The target is a Legionella protein with a bacterial immunoglobulin-like domain.

Target sequence: MKKRIPGIFGFGLILLSALGNAGTQPKFSIINTVRPPALIAPGDIVGAQYLVTNNTLITRELTLVPLTGVQQITAGPNACQNPFVLAHGQSCFLNLVFNSNFANGVHNGPEICKTVAGGGNVPSQFLCSQPSRTDLLNITVQ

Starting minibinder sequence: DNLAEEFMAEMRELRREFEKRIEEYENGKISEEELEAIIMEIFSDMIEMAAVFLELIAEEQQQ

A model of the two together, with the target as the first chain:
Amino acid sequence: MKKRIPGIFGFGLILLSALGNAGTQPKFSIINTVRPPALIAPGDIVGAQYLVTNNTLITRELTLVPLTGVQQITAGPNACQNPFVLAHGQSCFLNLVFNSNFANGVHNGPEICKTVAGGGNVPSQFLCSQPSRTDLLNITVQ
Amino acid sequence: DNLAEEFMAEMRELRREFEKRIEEYENGKISEEELEAIIMEIFSDMIEMAAVFLELIAEEQQQ
């Protein structure tokens, strides 16, 4: 692959994404509030928590995209359910557990999407958000 | 094609949201300014969904 010309025919993706992100909030913000350990031993089970906010003017039904080894916990104060409904400006706590018995690590997500039209708690491919790069899940099992 | 059917279902859902908000404006439940902001949000959704759809179509055709 030639990388010399991202600006010529990479013109759509990188520049538009940068412009869209530089001036606006994401549709759904997903901010890490409890950070898990980055390195854990085999068999360890650790928790993470995110605050999810609907920044859009439209009430949304949202769901977590499945990640191997990651389980959502729906108990707790103001916990996001599955699926969960947020009006404009509303938030809930996405409570997660990573279980290293089921995966060797996790290095992306959590990804939150609107549910598919008419489809229950299945994530749509079309309206999704993730945390910022520094807030992504990043757990290594060693 | 399951991807195209999913995309069209999402577009129909946005159309229903648009129609609902027009009705709310006509019934005096939201202001003209509120309606305009909501319509711009719906257009933003449509643009983002179309861009994602085109990316997914391109990926399928490269298999």
């Amino acid at each position: 692959m030639k990388k010399r010309i991202p600006g010529i025919f990479g013109f759509g993706l990188i520049l538009l994404s940068a412009l869209g992100n530089a001036g606006t909030q994401p549709k759904f913000s997903i901010i890490n509030t409890v950070r898990p350990p980055a390195l854990i031993a085999p068999g360890d089970i650790v928790g993470a928590q995110y605050l999810v906010t609907n920044n859009t003017l439209i009430t949304r039904e949202l769901t977590l995209v499945p990640l191997t080894g990651v389980q959502q916990i729906t108990a707790g104060p103001n916990a996001c359910q599955n699926p969960f409904v947020l009006a404009h400006g509303q938030s809930c706590f996405l409570n997660l557990v990573f279980n290293s018995n089921f995966a060797n690590g996790v290095h992306n997500g959590p990804e939150i999407c609107k549910t598919v039209a008419g489809g229950g708690n299945v994530p749509s491919q079309f309206l999704c958000s993730q945390p910022s790069r520094t807030d992504l899940l990043n757990i290594t099992v060693q | 094609d399951n991807l195209a059917e999913e995309f069209m279902a999402e577009m129909r859902e946005l159309r229903r949201e648009f129609e609902k908000r027009i009705e709310e404006y006509e019934n005096g439940k939201i202001s003209e300014e509120e309606l305009e902001a909501i319509i711009m949000e719906i257009f933003s959704d449509m643009i983002e969904m179309a861009a994602v759809f085109l990316e997914l179509i391109a990926e399928e055709q490269q298999q």

All structures and outcomes here are computational predictions, not experimental measurements.

## Ile22 to valine

The swap I22V is favored by the calculation. It removes one carbon from a side chain in the binder's first helix, where neither isoleucine nor valine keeps contact with the target. Elsewhere, binder Glu41 gains a hydrogen bond to the backbone of target Leu57. A small adjustment in helix packing may be responsible, though the contacts do not establish this. The mutant becomes the best design so far.

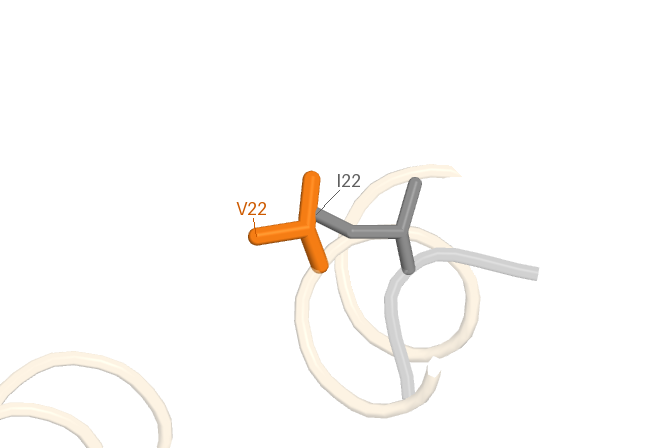
I22V, with the old side chain in gray and the new in orange; target residues, blue in close-ups, are too distant to appear here. Only one of the repeated predictions is pictured each time, with dashes for its possible hydrogen bonds; the discussion ignores those that don't recur across predictions.

## Leu3 to serine

With L3S, predicted binding is essentially unchanged. Leu3, at the start of the first helix, rests against target Phe126, whereas the small, polar serine only grazes that ring and the adjacent Gln125. Binder Glu6 and Leu56 now meet Phe126, and Glu6 also bonds to the Gln125 backbone, which may make up for the loss. Leucine is retained.

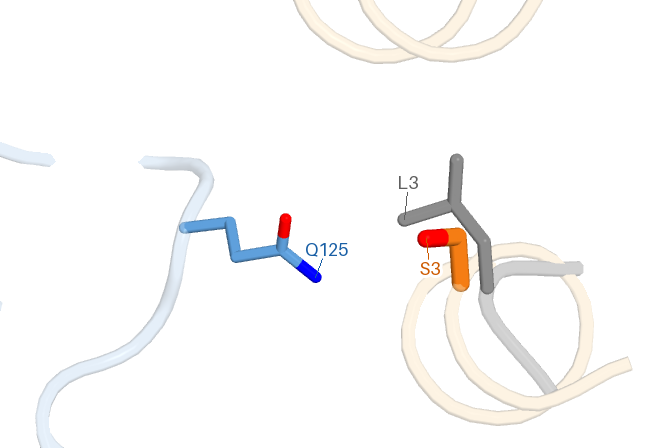
L3S beside target Gln125, with the old binder laid onto the new pose.

## Arg21 to glutamine

R21Q makes the modelled interaction weaker. From the first helix, Arg21 donates a hydrogen bond to the backbone of target Leu57. Glutamine is also a donor, but it is shorter and uncharged, and it forms no lasting contact, perhaps for lack of reach. New packing between binder Glu6 and target Phe126 does not rescue the mutant, which is set aside.

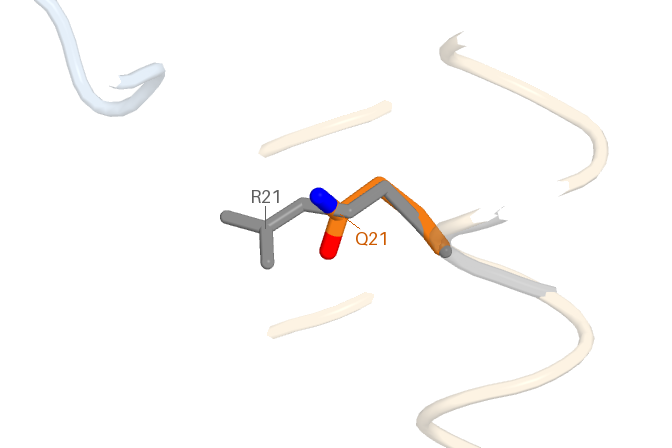
R21Q, with the old binder laid onto the new pose and no target residue near enough to draw.

## Glu48 to glutamine

Computed binding goes up with E48Q. Both side chains extend from the second helix to lie against target Lys27 and Leu127, so the contacts alone do not explain the gain. The swap keeps the shape and removes a negative charge. Since binder Glu41 and Asp45 already pair with Lys27, a neutral amide may be easier to bury here than another carboxylate. The best design so far now carries I22V/E48Q.

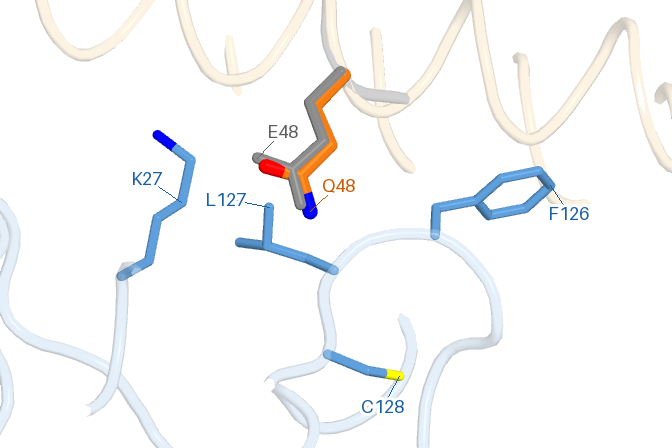
E48Q among target Lys27, Phe126, Leu127 and Cys128, with the old binder laid onto the new pose.

## Glu32 to asparagine

E32N is predicted to be harmless, though it brings no benefit. The position lies early in the second helix, and neither residue engages the target consistently. Removing a charge that has no partner across the interface appears to matter little, and Glu32 stays.

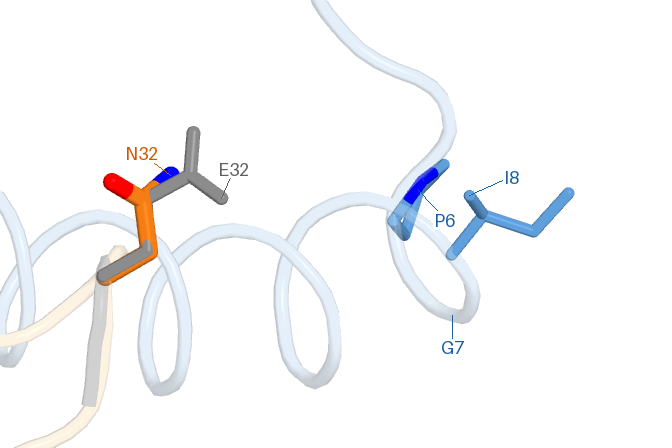
E32N near target Pro6, Gly7 and Ile8.

## Glu13 to isoleucine

E13I is strongly disfavored by the calculation. Glu13, in the first helix, forms a salt bridge with target Lys114 and touches target Ala117. Isoleucine preserves the contact with alanine but has nothing to offer the lysine's charge. One helical turn away, binder Glu10 also loses its packing against Ala117 and its hydrogen bond to target Ser124. The salt bridge probably helps hold this part of the helix in place, and the swap is dropped.

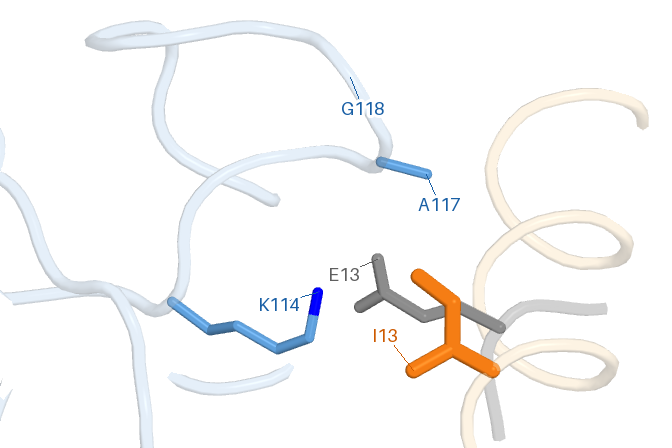
E13I with target Lys114, Ala117 and Gly118.

## Ala9 to glycine

A9G leaves computed binding about where it was. This first-helix alanine only brushes target Ala117, and glycine does the same, so the methyl group seems to add little to recognition. Glycine generally destabilizes helices, but no such cost is evident in this outcome. The swap is not carried forward.

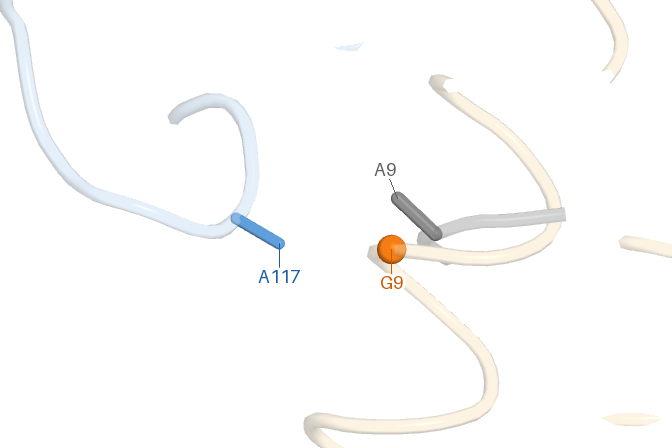
A9G next to target Ala117.

## Glu41 to leucine

With E41L, predicted binding is far weaker. In the second helix, Glu41 pairs with target Lys27, hydrogen-bonds to the Leu57 backbone and fits against the target loop formed by Thr56, Leu57 and Ile58. The mutant cannot be placed on the target with confidence, so its contacts are unknown. A leucine side chain can form neither polar interaction, which suggests that these help fix the binder's position. Glutamate is kept.

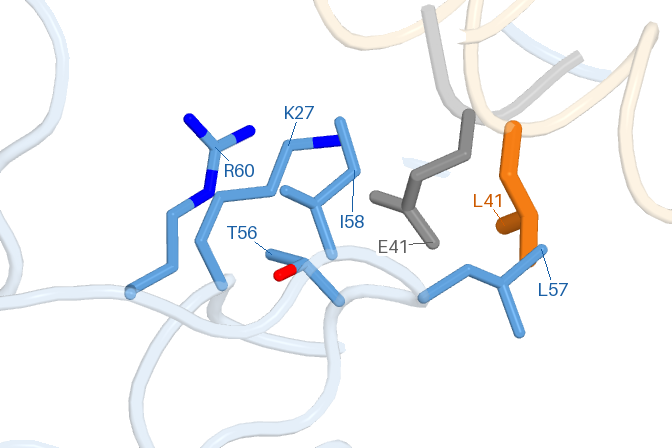
E41L with target Lys27, Thr56, Leu57, Ile58 and Arg60.

## Met49 to alanine

M49A is predicted to be harmful. The long, flexible methionine in the second helix spans target Phe126 and Leu127, while alanine reaches only Phe126. Binder Glu10 also loses its contacts with target Ala117, and binder Ile38 parts from target Leu57, although binder Gln48 gains a hydrogen bond to the backbone of target Cys128. Underfilling this hydrophobic patch may alter how both helices sit. Met49 remains.

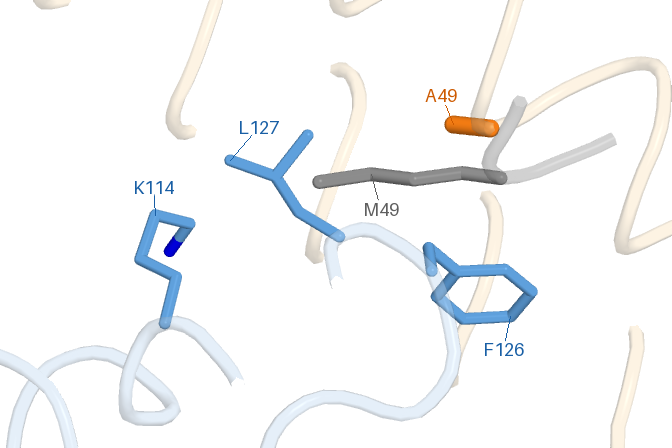
M49A facing target Lys114, Phe126 and Leu127.

## Val22 to alanine

With V22A, the modelled interaction holds level. Like valine, alanine at this first-helix site has no persistent target partner, and a contact between binder Phe43 and target Leu15 disappears at no apparent cost. If the earlier gain came from relieving the bulk of isoleucine, further trimming adds nothing. The best design so far keeps Val22.

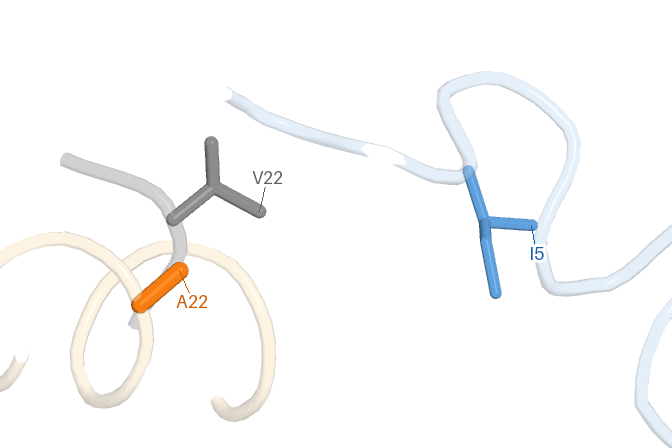
V22A near target Ile5.

## Ile47 to valine

I47V makes no appreciable difference to predicted binding. Ile47, in the second helix, leans on Leu19 in a helical stretch of the target, and the shorter valine gives up that contact. Together with the tolerated loss at target Leu15, this suggests that individual contacts with that hydrophobic stretch count for little. The swap is not adopted.

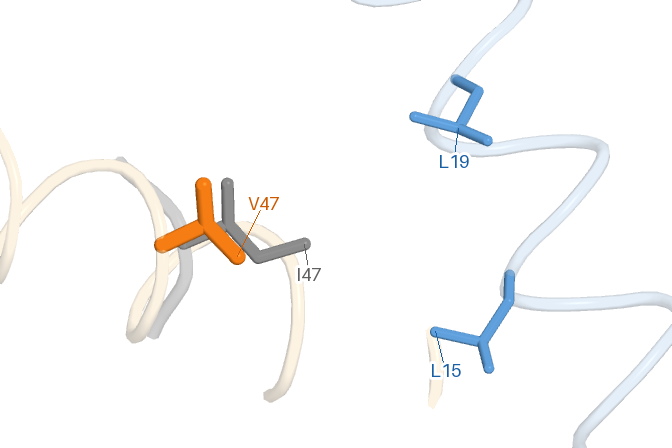
I47V opposite target Leu15 and Leu19.

## Ser44 to threonine

With S44T, computed binding goes down sharply. Ser44, in the second helix, hydrogen-bonds to target Lys27. Threonine also has a hydroxyl, yet it fails to keep hold of the target. Binder Gln48 loses contact with target Leu127, and binder Glu10 loses its bond to target Ser124. The added methyl group may crowd the site or turn the hydroxyl away from the lysine, so even a conservative swap can be costly. Serine stays.

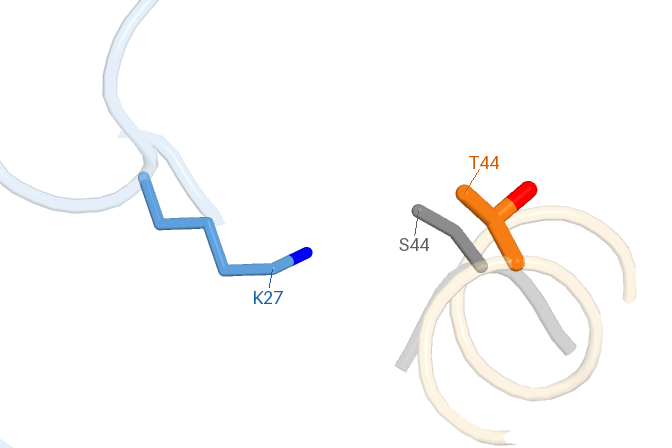
S44T beside target Lys27.

## Glu36 to isoleucine

E36I is neither favored nor disfavored by the calculation. Trading a charged side chain for a hydrophobic one is a large chemical change, but neither settles against the target from this second-helix position. Binder Phe43 again separates from target Leu15 without evident penalty. The best design so far is unchanged.

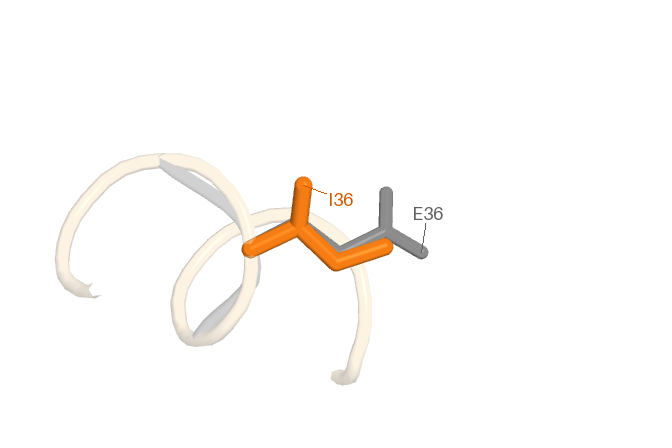
E36I, with the old binder laid onto the new pose and no target residue within drawing range.

## Ser44 to methionine

S44M makes the modelled interaction much weaker. Methionine lacks the hydroxyl that bonds to target Lys27 and finds no stable contact in its place. Binder Asp45 and Gln48 both come away from target Leu127, and the bond from binder Glu10 to target Ser124 is lost. Threonine and methionine differ in polarity but are both larger than serine, so the site probably needs a small residue with a well-aimed hydroxyl. The mutant is discarded.

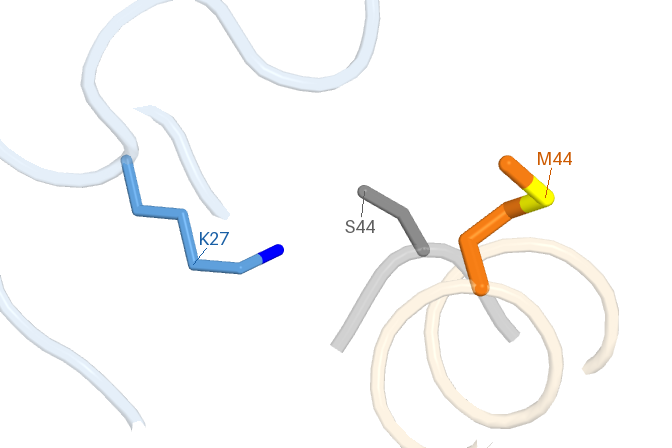
S44M beside target Lys27.

## Glu41 to aspartate

E41D is heavily disfavored by the calculation. Aspartate retains the negative charge, the packing against target Thr56, Leu57 and Ile58, and the hydrogen bond to the Leu57 backbone. It is one methylene shorter, however, and the salt bridge to target Lys27 disappears, as does the bond between binder Glu10 and target Ser124. Read alongside E41L, the result suggests that this position needs both the charge and the length to deliver it. Glu41 is retained.

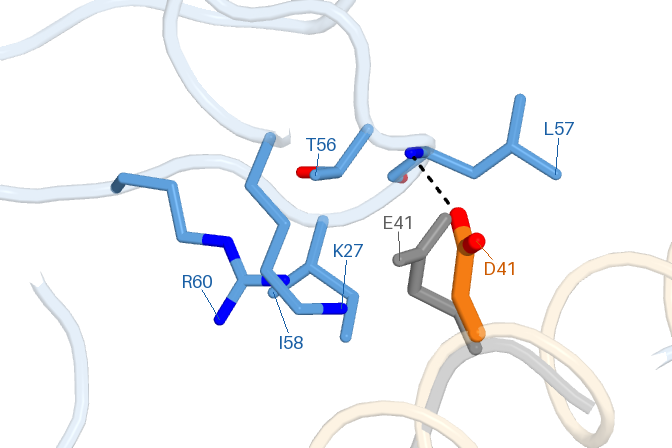
E41D with target Lys27, Thr56, Leu57, Ile58 and Arg60.

## Glu10 to isoleucine

After E10I, predicted binding stays about the same. Glu10, in the first helix, forms a salt bridge with target Lys114, hydrogen-bonds to Ser124 and the Ala117 backbone, and lies against Ala117 and Phe126. Isoleucine replaces all this with nonpolar contact against Lys114 and Phe126. Binder Glu6 meanwhile settles against target Val116 and Ser124, and shifts its hydrogen bond from the Gln125 side chain to its backbone.

These contacts may compensate, especially with binder Glu13 still available to pair with Lys114. The result also cautions against blaming earlier setbacks on the lost Ser124 bond alone. The swap is not kept.

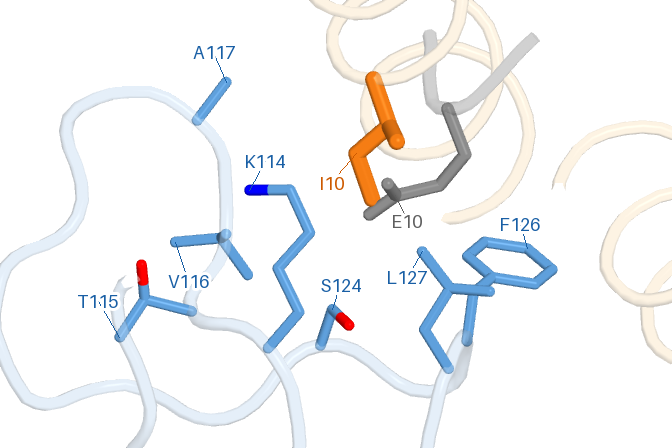
E10I among target Lys114, Val116, Ala117, Ser124, Phe126 and their neighbors.

## Glu32 to lysine

E32K has no clear effect on computed binding. The swap reverses a charge in the second helix, but lysine, like glutamate and asparagine, finds no regular partner on the target. The position appears insensitive to charge, and glutamate is left in place.

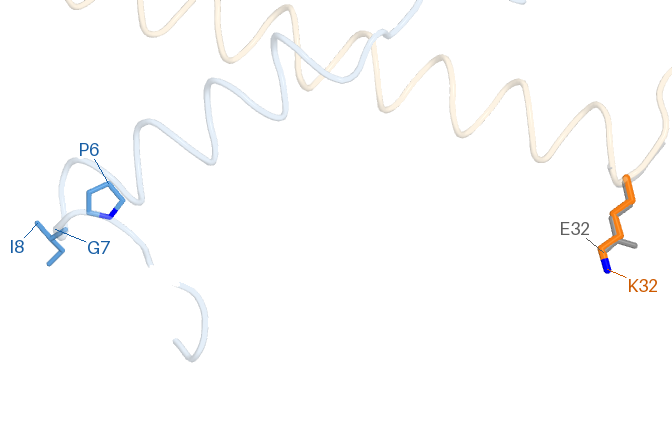
E32K near target Pro6, Gly7 and Ile8.

## What the target asks of a binder

The best design overall is I22V/E48Q, whose predicted binding is far stronger than that of the starting design and whose interface is modelled with confidence.

Its sequence: DNLAEEFMAEMRELRREFEKRVEEYENGKISEEELEAIIMEIFSDMIQMAAVFLELIAEEQQQ

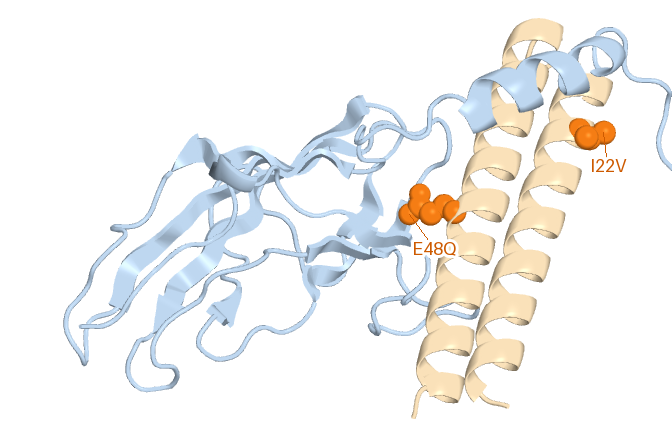
The whole complex, with the target in pale blue, the binder in pale orange and the I22V/E48Q side chains as orange spheres.

The predictions favor a closely fitted polar group of binder residues around target Lys27. Position 41 calls for the charge and reach of glutamate, and position 44 for the small hydroxyl side chain of serine. At position 48, neutral glutamine is preferred to glutamate. Binder Asp45 completes the group with salt bridges to target Lys27 and Arg60, though no swap tests it.

The calculation also favors an acidic residue at position 13 to pair with target Lys114, and a long hydrophobic one at position 49 to cover target Phe126 and Leu127. Binder Phe7, Val52 and Phe53 surround the same ring but are untested. Arginine is preferred to glutamine at position 21, although its bond to target Leu57 is not among the contacts of the best design. Valine is preferred to isoleucine at position 22, apparently through an indirect effect, and alanine does about as well.

The swaps tried at positions 3, 9, 10, 32, 36 and 47 are tolerated without gain, so even a residue as well connected as Glu10 can be replaceable. What the predictions advise against is shortening Glu41, making Glu13 or Glu41 hydrophobic, enlarging Ser44 and cutting back Met49.